Fitting a minibinder to an RloB domain-containing protein

A helix faced with glycine and alanine offers a partner few side chains to grip, so recognition has to draw on close packing, exposed backbone and the larger residues nearby. This is the problem posed by a site on an RloB domain-containing protein from Vibrio, where small residues lie among leucines, lysines and polar groups, spread over helices, strands and loops. The binder is a 69-residue miniprotein that meets it with strands and loops. All structures and binding changes described here are computed, not measured.

Target sequence: MAKKKRVLKESLIFVGEGEAEKAFLLHLKSIYGVGNPKVTPKSAGGKGPNNVIGDALGTLACSGCSKVAALLDTDLPWPVGLTKTAKQKKIPLIGSTPCLEGLLLDILGIKKPASSSACKKLLHLKLSGRETCKESYAEAFSEEVLDQARTKVPELDGIINIIQGK

Starting binder: DNSWRFDPKSTVRDAAGNTYYTFKRRLADGRYEAMVVRVTKDGKVNSNYLRAILDADGRVISHTPASPQ

This is the structural model for those sequences.
Amino acid sequence: MAKKKRVLKESLIFVGEGEAEKAFLLHLKSIYGVGNPKVTPKSAGGKGPNNVIGDALGTLACSGCSKVAALLDTDLPWPVGLTKTAKQKKIPLIGSTPCLEGLLLDILGIKKPASSSACKKLLHLKLSGRETCKESYAEAFSEEVLDQARTKVPELDGIINIIQGK
Amino acid sequence: DNSWRFDPKSTVRDAAGNTYYTFKRRLADGRYEAMVVRVTKDGKVNSNYLRAILDADGRVISHTPASPQ
Repeated sequence: MAKKKRVLKESLIFVGEGEAEKAFLLHLKSIYGVGNPKVTPKSAGGKGPNNVIGDALGTLACSGCSKVAALLDTDLPWPVGLTKTAKQKKIPLIGSTPCLEGLLLDILGIKKPASSSACKKLLHLKLSGRETCKESYAEAFSEEVLDQARTKVPELDGIINIIQGK
Repeated sequence: DNSWRFDPKSTVRDAAGNTYYTFKRRLADGRYEAMVVRVTKDGKVNSNYLRAILDADGRVISHTPASPQ
């Protein structure tokens, strides 16, 4: 009766740069998660792309059977060596431009400001609560909104495909 | 035995010259704890870079954020 099959139940750790990314990934998991892979959103605790990619590599190192992906901002350059190694290790790196809130504005179809701070100000007005709480995303980022947006926002489509094991 | 054991097959090296060594220990409930030690190109050691709890199959259940140095 043991299916080989514990292998069939893949595990994926989705590393977000900070708590807002984790919260958004938890929201997406609640809509698109299929149970296999078992998706666990995590926060790298901020501190830029070097830290996020390092967290992803360390996470991969400690788990023999989990896959890892990362969601991180593009407003700072990604370290070439760590990025190359993540690619070699099959860790998808999804970039949000200039930051998570810019990606979220793209999803809503709202013209985004150039700066990360302006994106955050504008996007946070659209949430029903704190950006670190997954429930804050439910009203504005419904399944219908996300299904439509993913046809035009390739980063969103990439995140959802990763959550679904595609 | 609940001692930390080095898991050499888990070693990861990146192109910036960092090496990630994993130590694991079995917990009383049959789960595992993993501790990742990061050594930079110039030899700087972070002996508690990242911690994780793994299930019996080795899947990450929980994980602390990386502790950059």

Each round mutates the best design so far, initially the starting binder, and a mutation is carried forward only when predicted binding improves.

1. With V60L and P65I together, predicted affinity for the target is lower. Both positions lie in binder loops: V60 rests against target I13 and makes a backbone hydrogen bond to target S66, while P65 meets target A44. The variant cannot be placed reliably on the target. Altered branching at 60 or the loss of proline's rigidity at 65 could be responsible.

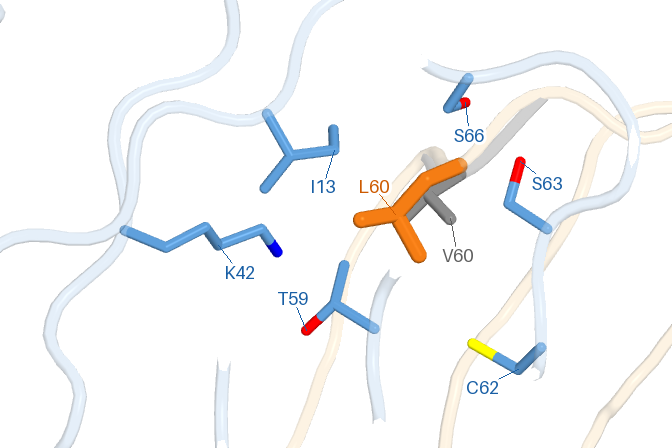
V60L laid onto the earlier pose, with the old side chain in gray, the new one in orange and target residues, including I13 and S66, in blue. In every panel, a dashed line is a polar contact in that particular model; the text goes by what most predictions agree on, which may be fewer bonds.

2. P68T is a predicted loss for binding. This proline, near the binder's C-terminus, lies against target K47 and N51. The threonine variant yields no dependable complex, so its contacts are unknown. The ring may supply both a packing surface and a restraint on an otherwise mobile tail.

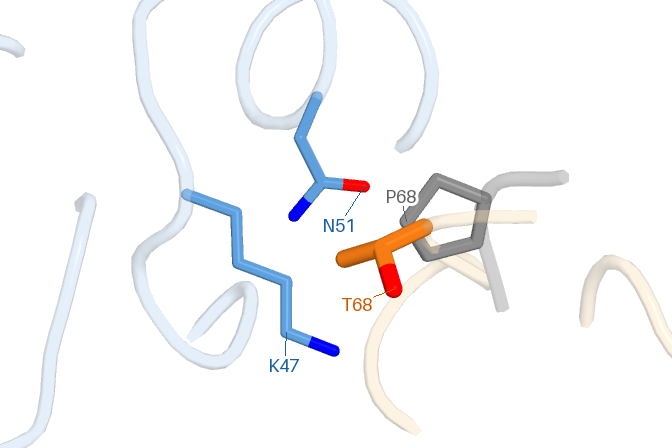
P68T laid onto the earlier pose, beside target K47 and N51.

3. When it comes to S10V, modelled binding gets worse. The serine sits in a binder loop and only grazes target A61, and the variant's placement is uncertain. So slight a starting contact does not explain the loss.

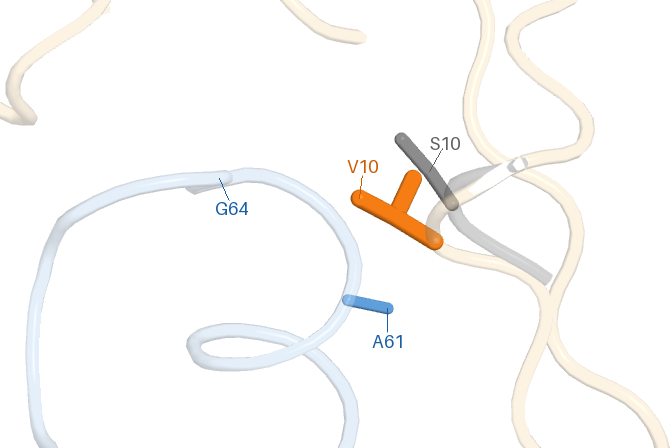
S10V superimposed on the earlier pose, near target A61 and G64.

4. With L50N, the binder is expected to hold the target less firmly. L50, on the binder's fifth strand, covers target G58, where the absence of a side chain leaves the helix open to close approach. No reliable pose emerges with asparagine. A polar amide is plausibly a poor substitute here, since burying it costs hydrogen bonds to water.

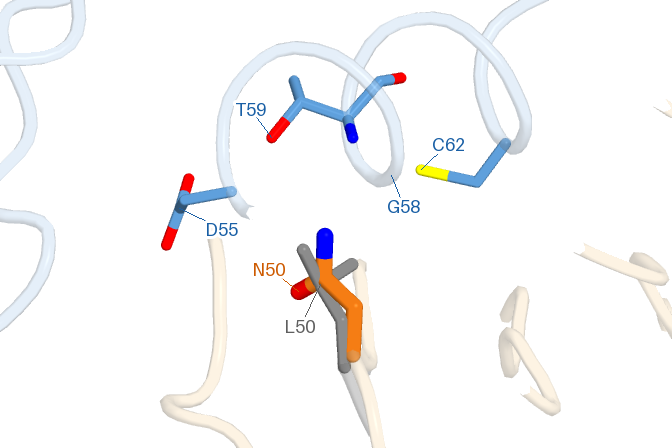
L50N laid onto the earlier pose, facing target D55, G58, T59 and C62.

5. Against the best design so far, V12I ranks far higher for predicted binding. Valine on the binder's first strand contacts only target A61, whereas isoleucine also reaches target L60 and K89. The added carbon appears to fill a nonpolar space bordered by the leucine and the hydrocarbon stem of the lysine. Binder H63 loses its hydrogen bond and packing with target T59, evidently a tolerable cost. V12I is carried forward.

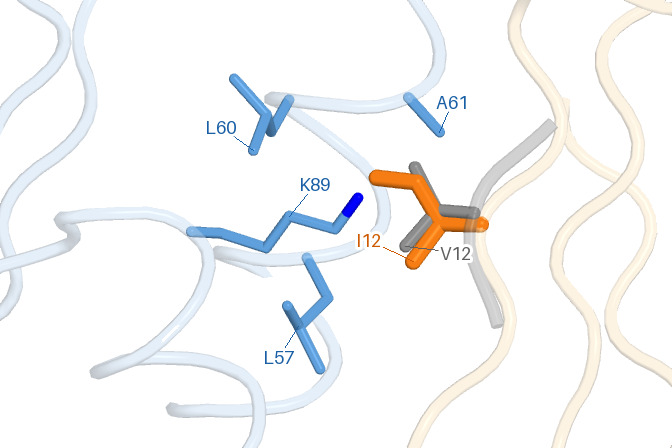
V12I among target L57, L60, A61 and K89.

6. The D57W variant has lower computed affinity than the best design so far. The aspartate, in a binder loop, just brushes target C65, while tryptophan lies against target L8. That new hydrophobic contact does not account for the decline; perhaps the loop is better served by a small, solvated residue.

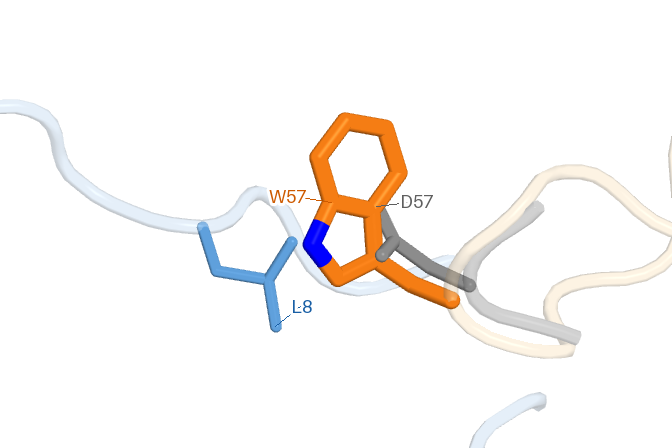
D57W next to target L8.

7. I12V with T22D is a large predicted loss for binding. The first mutation undoes the gain of round 5. The second replaces a threonine on the binder's second strand that hydrogen-bonds to the backbone of target A61 and touches target C62. The variant has no trustworthy pose. Aspartate cannot ordinarily donate that bond, but the reversal at 12 could explain the loss alone.

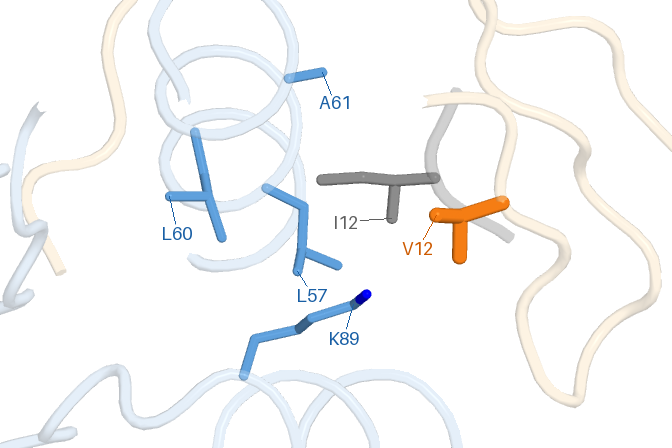
I12V laid onto the earlier pose, with target L57, L60, A61 and K89.

8. For I12K combined with V36T, modelled binding gets much worse. The binder adopts a different pose, in which K12 merely skims target A61 and no longer reaches target L60 or K89. On the binder's third strand, T36 retains little of valine's contact with target C62. Both mutations put polar groups at packing positions, and lysine may also be repelled by target K89, but their effects cannot be separated.

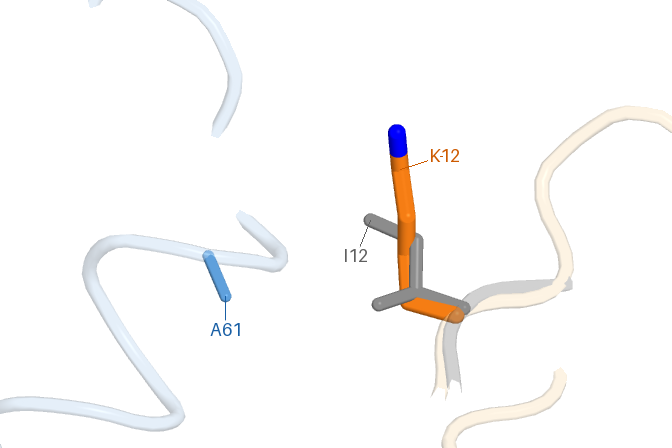
I12K near target A61, with the old binder laid onto the new pose.

9. With A15L and A16E, the binder is predicted to hold the target much more firmly. In this binder loop, L15 keeps alanine's contact with target G81 and its backbone hydrogen bond to target T85, and extends to target K84. A16 scarcely reaches target G81 and L82, whereas E16 packs against both and hydrogen-bonds to the G81 backbone. The loop seems to fit the start of this helix more closely, though neither mutation can claim the gain alone. Both are carried forward.

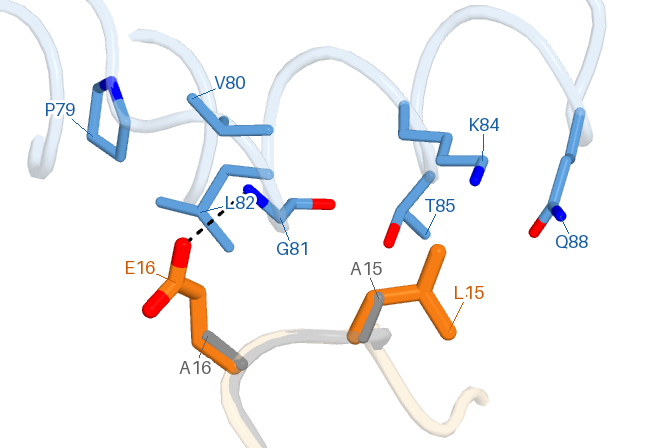
A15L and A16E beside target G81, L82, K84 and T85.

10. Compared with the best design so far, S10Y ranks lower for predicted binding. Tyrosine turns a marginal contact with target A61 into packing against target A61, S63 and G64, and binder V60 regains a backbone hydrogen bond to target S66. These additions leave the loss unexplained. Since valine also fares worse, the loop may prefer serine's small size or polarity.

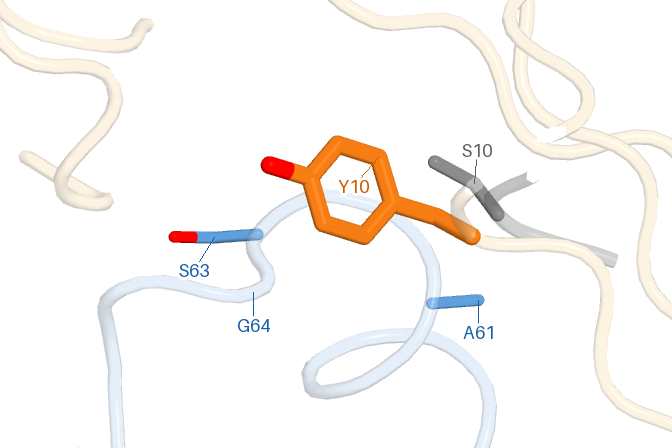
S10Y alongside target A61, S63 and G64.

11. The computed affinity of the T22Q variant is far lower. Glutamine hydrogen-bonds to the backbone of both target A61 and C62 and packs against both, where threonine bonds to one and packs against the other. Binder A52 and R59 also gain contacts, with target C62 and C65 respectively. The contacts suggest no cause, although a longer, more flexible side chain may be costly to accommodate.

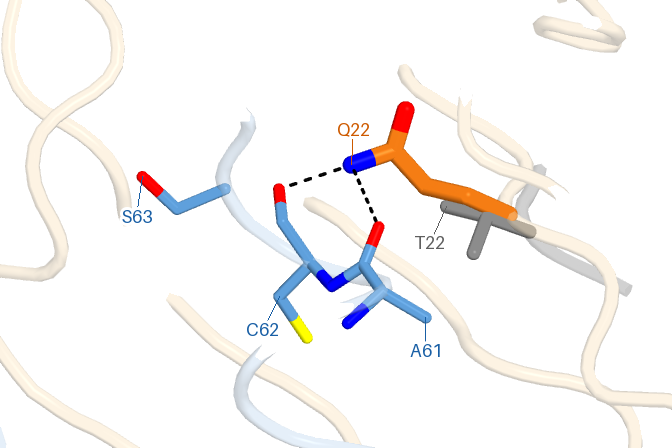
T22Q facing target A61, C62 and S63.

12. D14L with D57E is a large loss for modelled binding. D14, on the binder's first strand, lies against target L82 and T85, while D57 hardly meets target C65. The variant cannot be positioned with confidence. Its closer involvement makes position 14 the likelier cause, but this pair does not establish it.

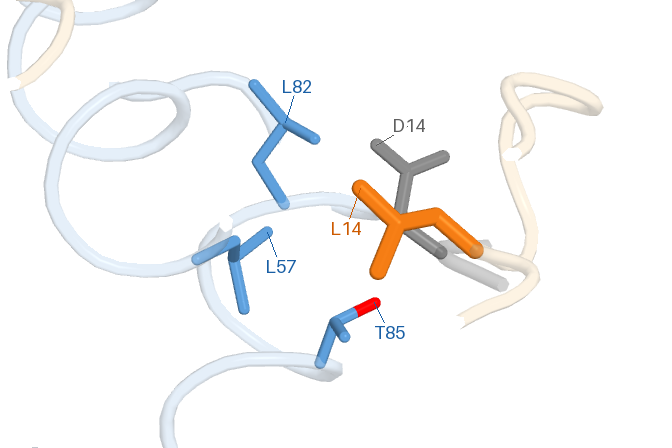
D14L superimposed on the earlier pose, with target L57, L82 and T85.

13. In the case of L15A with Y49F, predicted binding gets worse. Alanine gives up the contact with target K84. Phenylalanine, on the binder's fifth strand, still covers target G54 but lacks the hydroxyl that bonds to its backbone. Binder T64 also loses a backbone hydrogen bond to target K42, while binder L50 and P65 pick up target D55 and G45 respectively. Either mutation could account for the decline.

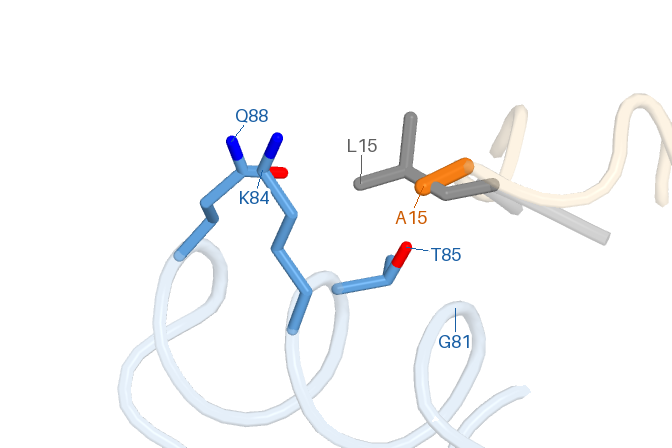
L15A near target G81, K84, T85 and Q88.

14. With E16D, the binder is expected to hold the target about as firmly. The shorter acid keeps the packing and hydrogen bond at target G81, and trades packing against target L82 for a bond to its backbone. A carboxylate of either length seems to suit the start of a helix, where backbone NH groups often lack partners. E16 stays.

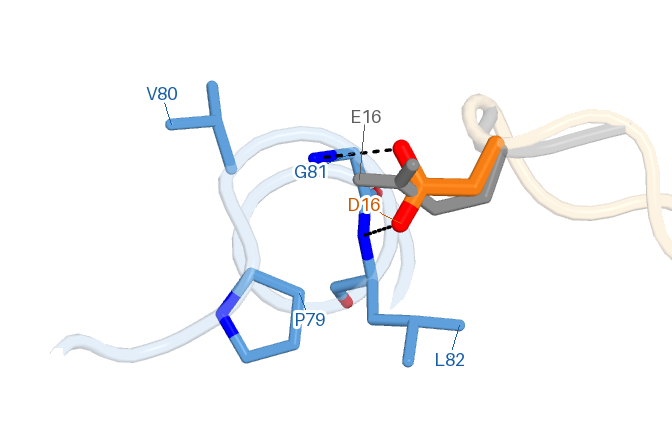
E16D beside target P79, V80, G81 and L82.

15. Set against the best design so far, L15N with T64Q ranks lower for computed binding. Asparagine preserves leucine's contacts and adds a hydrogen bond to target T85, but neighbouring binder E16 loses its bond to target G81. On the binder's sixth strand, Q64 gives up the backbone bond to target K42 and only grazes that residue and target D55. The lost bonds may outweigh the new one, with neither mutation singled out.

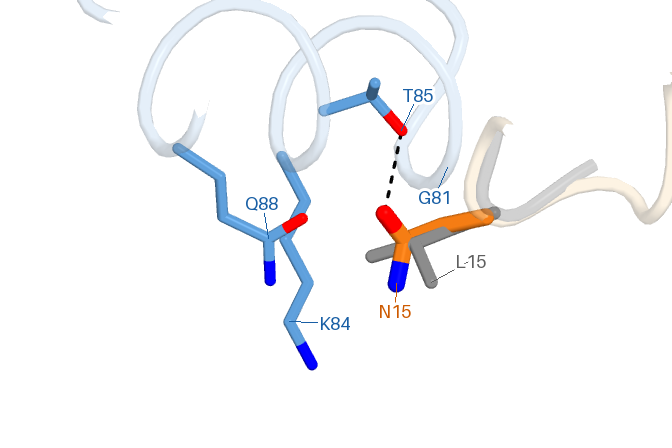
L15N with target G81, K84, T85 and Q88.

16. The variant carrying D14E and V36I has far lower predicted affinity. Beforehand, binder D14 fits against target L82 and T85, and binder V36 against target G58 and C62; afterwards there is no dependable pose. Each mutation preserves chemical character while adding one carbon, which suggests that at least one of these positions has little room to spare.

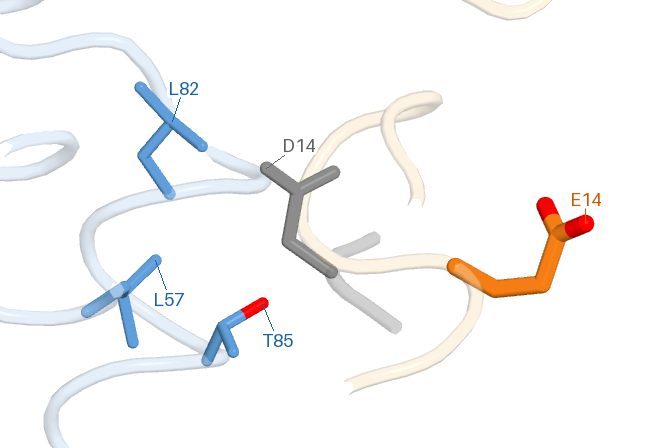
D14E laid onto the earlier pose, beside target L57, L82 and T85.

17. L15D with T22I is a large predicted loss for binding. D15 keeps leucine's contacts and forms a salt bridge with target K84. I22 touches target A61 but loses threonine's hydrogen bond there and its packing against target C62. Binder K24 and A34 now contact that cysteine and binder L50 meets target D55, while binder I12 slips off target L60. The missing hydroxyl is a plausible cause, given that T22Q already shows this position to be sensitive, but D15 may contribute.

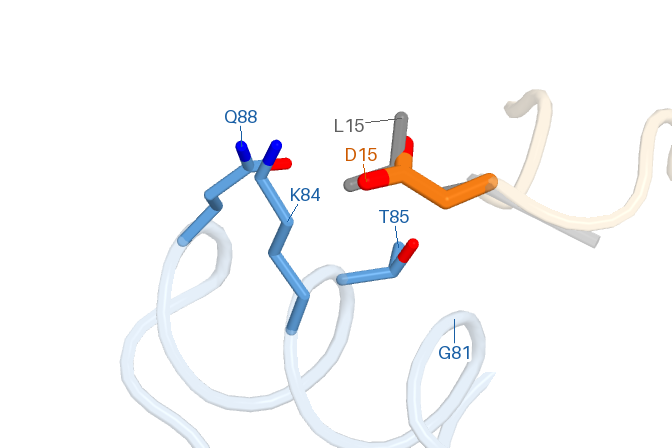
L15D facing target G81, K84, T85 and Q88.

18. As for H63W, modelled binding stays about where it is. Histidine on the binder's sixth strand contacts target K42, and tryptophan adds target I13 and T59, while binder R59 gains packing against target K9. However, binder T64 and A66 lose their backbone bonds to target K42 and D55, and binder P65 leaves target A44. The larger ring seems to gain about as much as the following segment gives up. H63 stays.

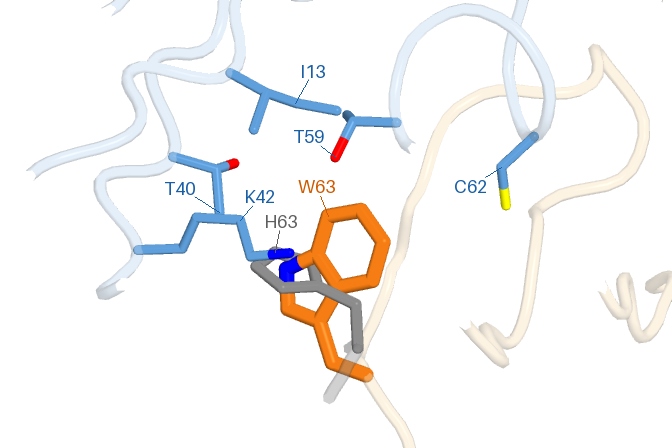
H63W among target I13, T40, K42, T59 and C62.

19. With E16Y, the binder is predicted to hold the target far less firmly. Tyrosine retains glutamate's contacts with target G81 and L82, adding packing against target P79 and a hydrogen bond to the backbone of target V80. Contacts alone do not explain this result. Because aspartate is tolerated, the likely difficulty is the lost negative charge or the bulk of the ring.

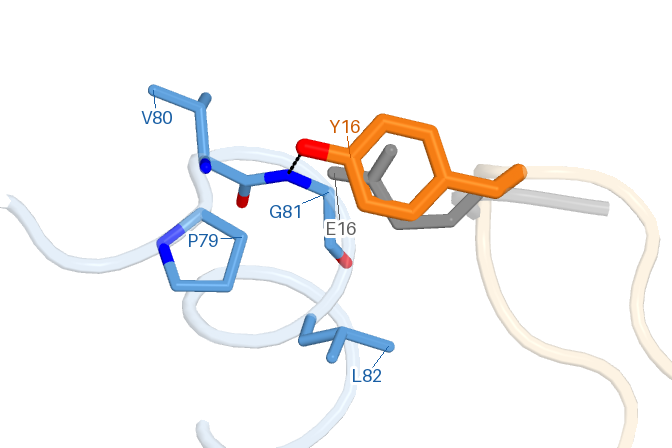
E16Y alongside target P79, V80, G81 and L82.

The best design overall is that of round 9, carrying V12I, A15L and A16E. Its predicted binding is far better than the starting binder's, and its interface is modelled with confidence.

Final binder: DNSWRFDPKSTIRDLEGNTYYTFKRRLADGRYEAMVVRVTKDGKVNSNYLRAILDADGRVISHTPASPQ

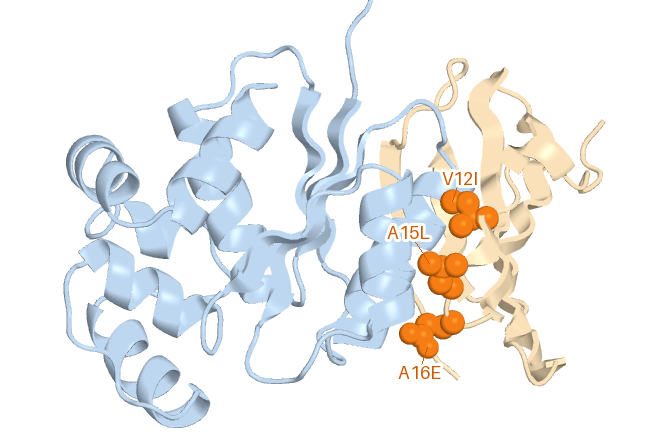
The final complex, with the target in pale blue, the binder in pale orange and the side chains from V12I, A15L and A16E as orange spheres.

The predictions favor a binder that combines closely sized nonpolar side chains with hydrogen bonds to the target's backbone. At binder position 12, isoleucine spans target L60, A61 and K89. Leucine at 15 together with an acid at 16, either glutamate or aspartate, suits the stretch from target G81 to T85. Threonine is preferred at 22, against target A61 and C62, as are leucine at 50, over target G58, and proline at 68. Binder D14, V36, Y49, V60, T64 and P65 also appear worth keeping, though the evidence for them comes only from paired mutations.

The predictions disfavor an amide at binder position 22 or 50, tyrosine at 16, and larger hydrophobic residues at the peripheral positions 10 and 57. Several of these add contacts while lowering predicted binding, so the size and chemistry of a side chain appear to be better guides to this target than how much it touches.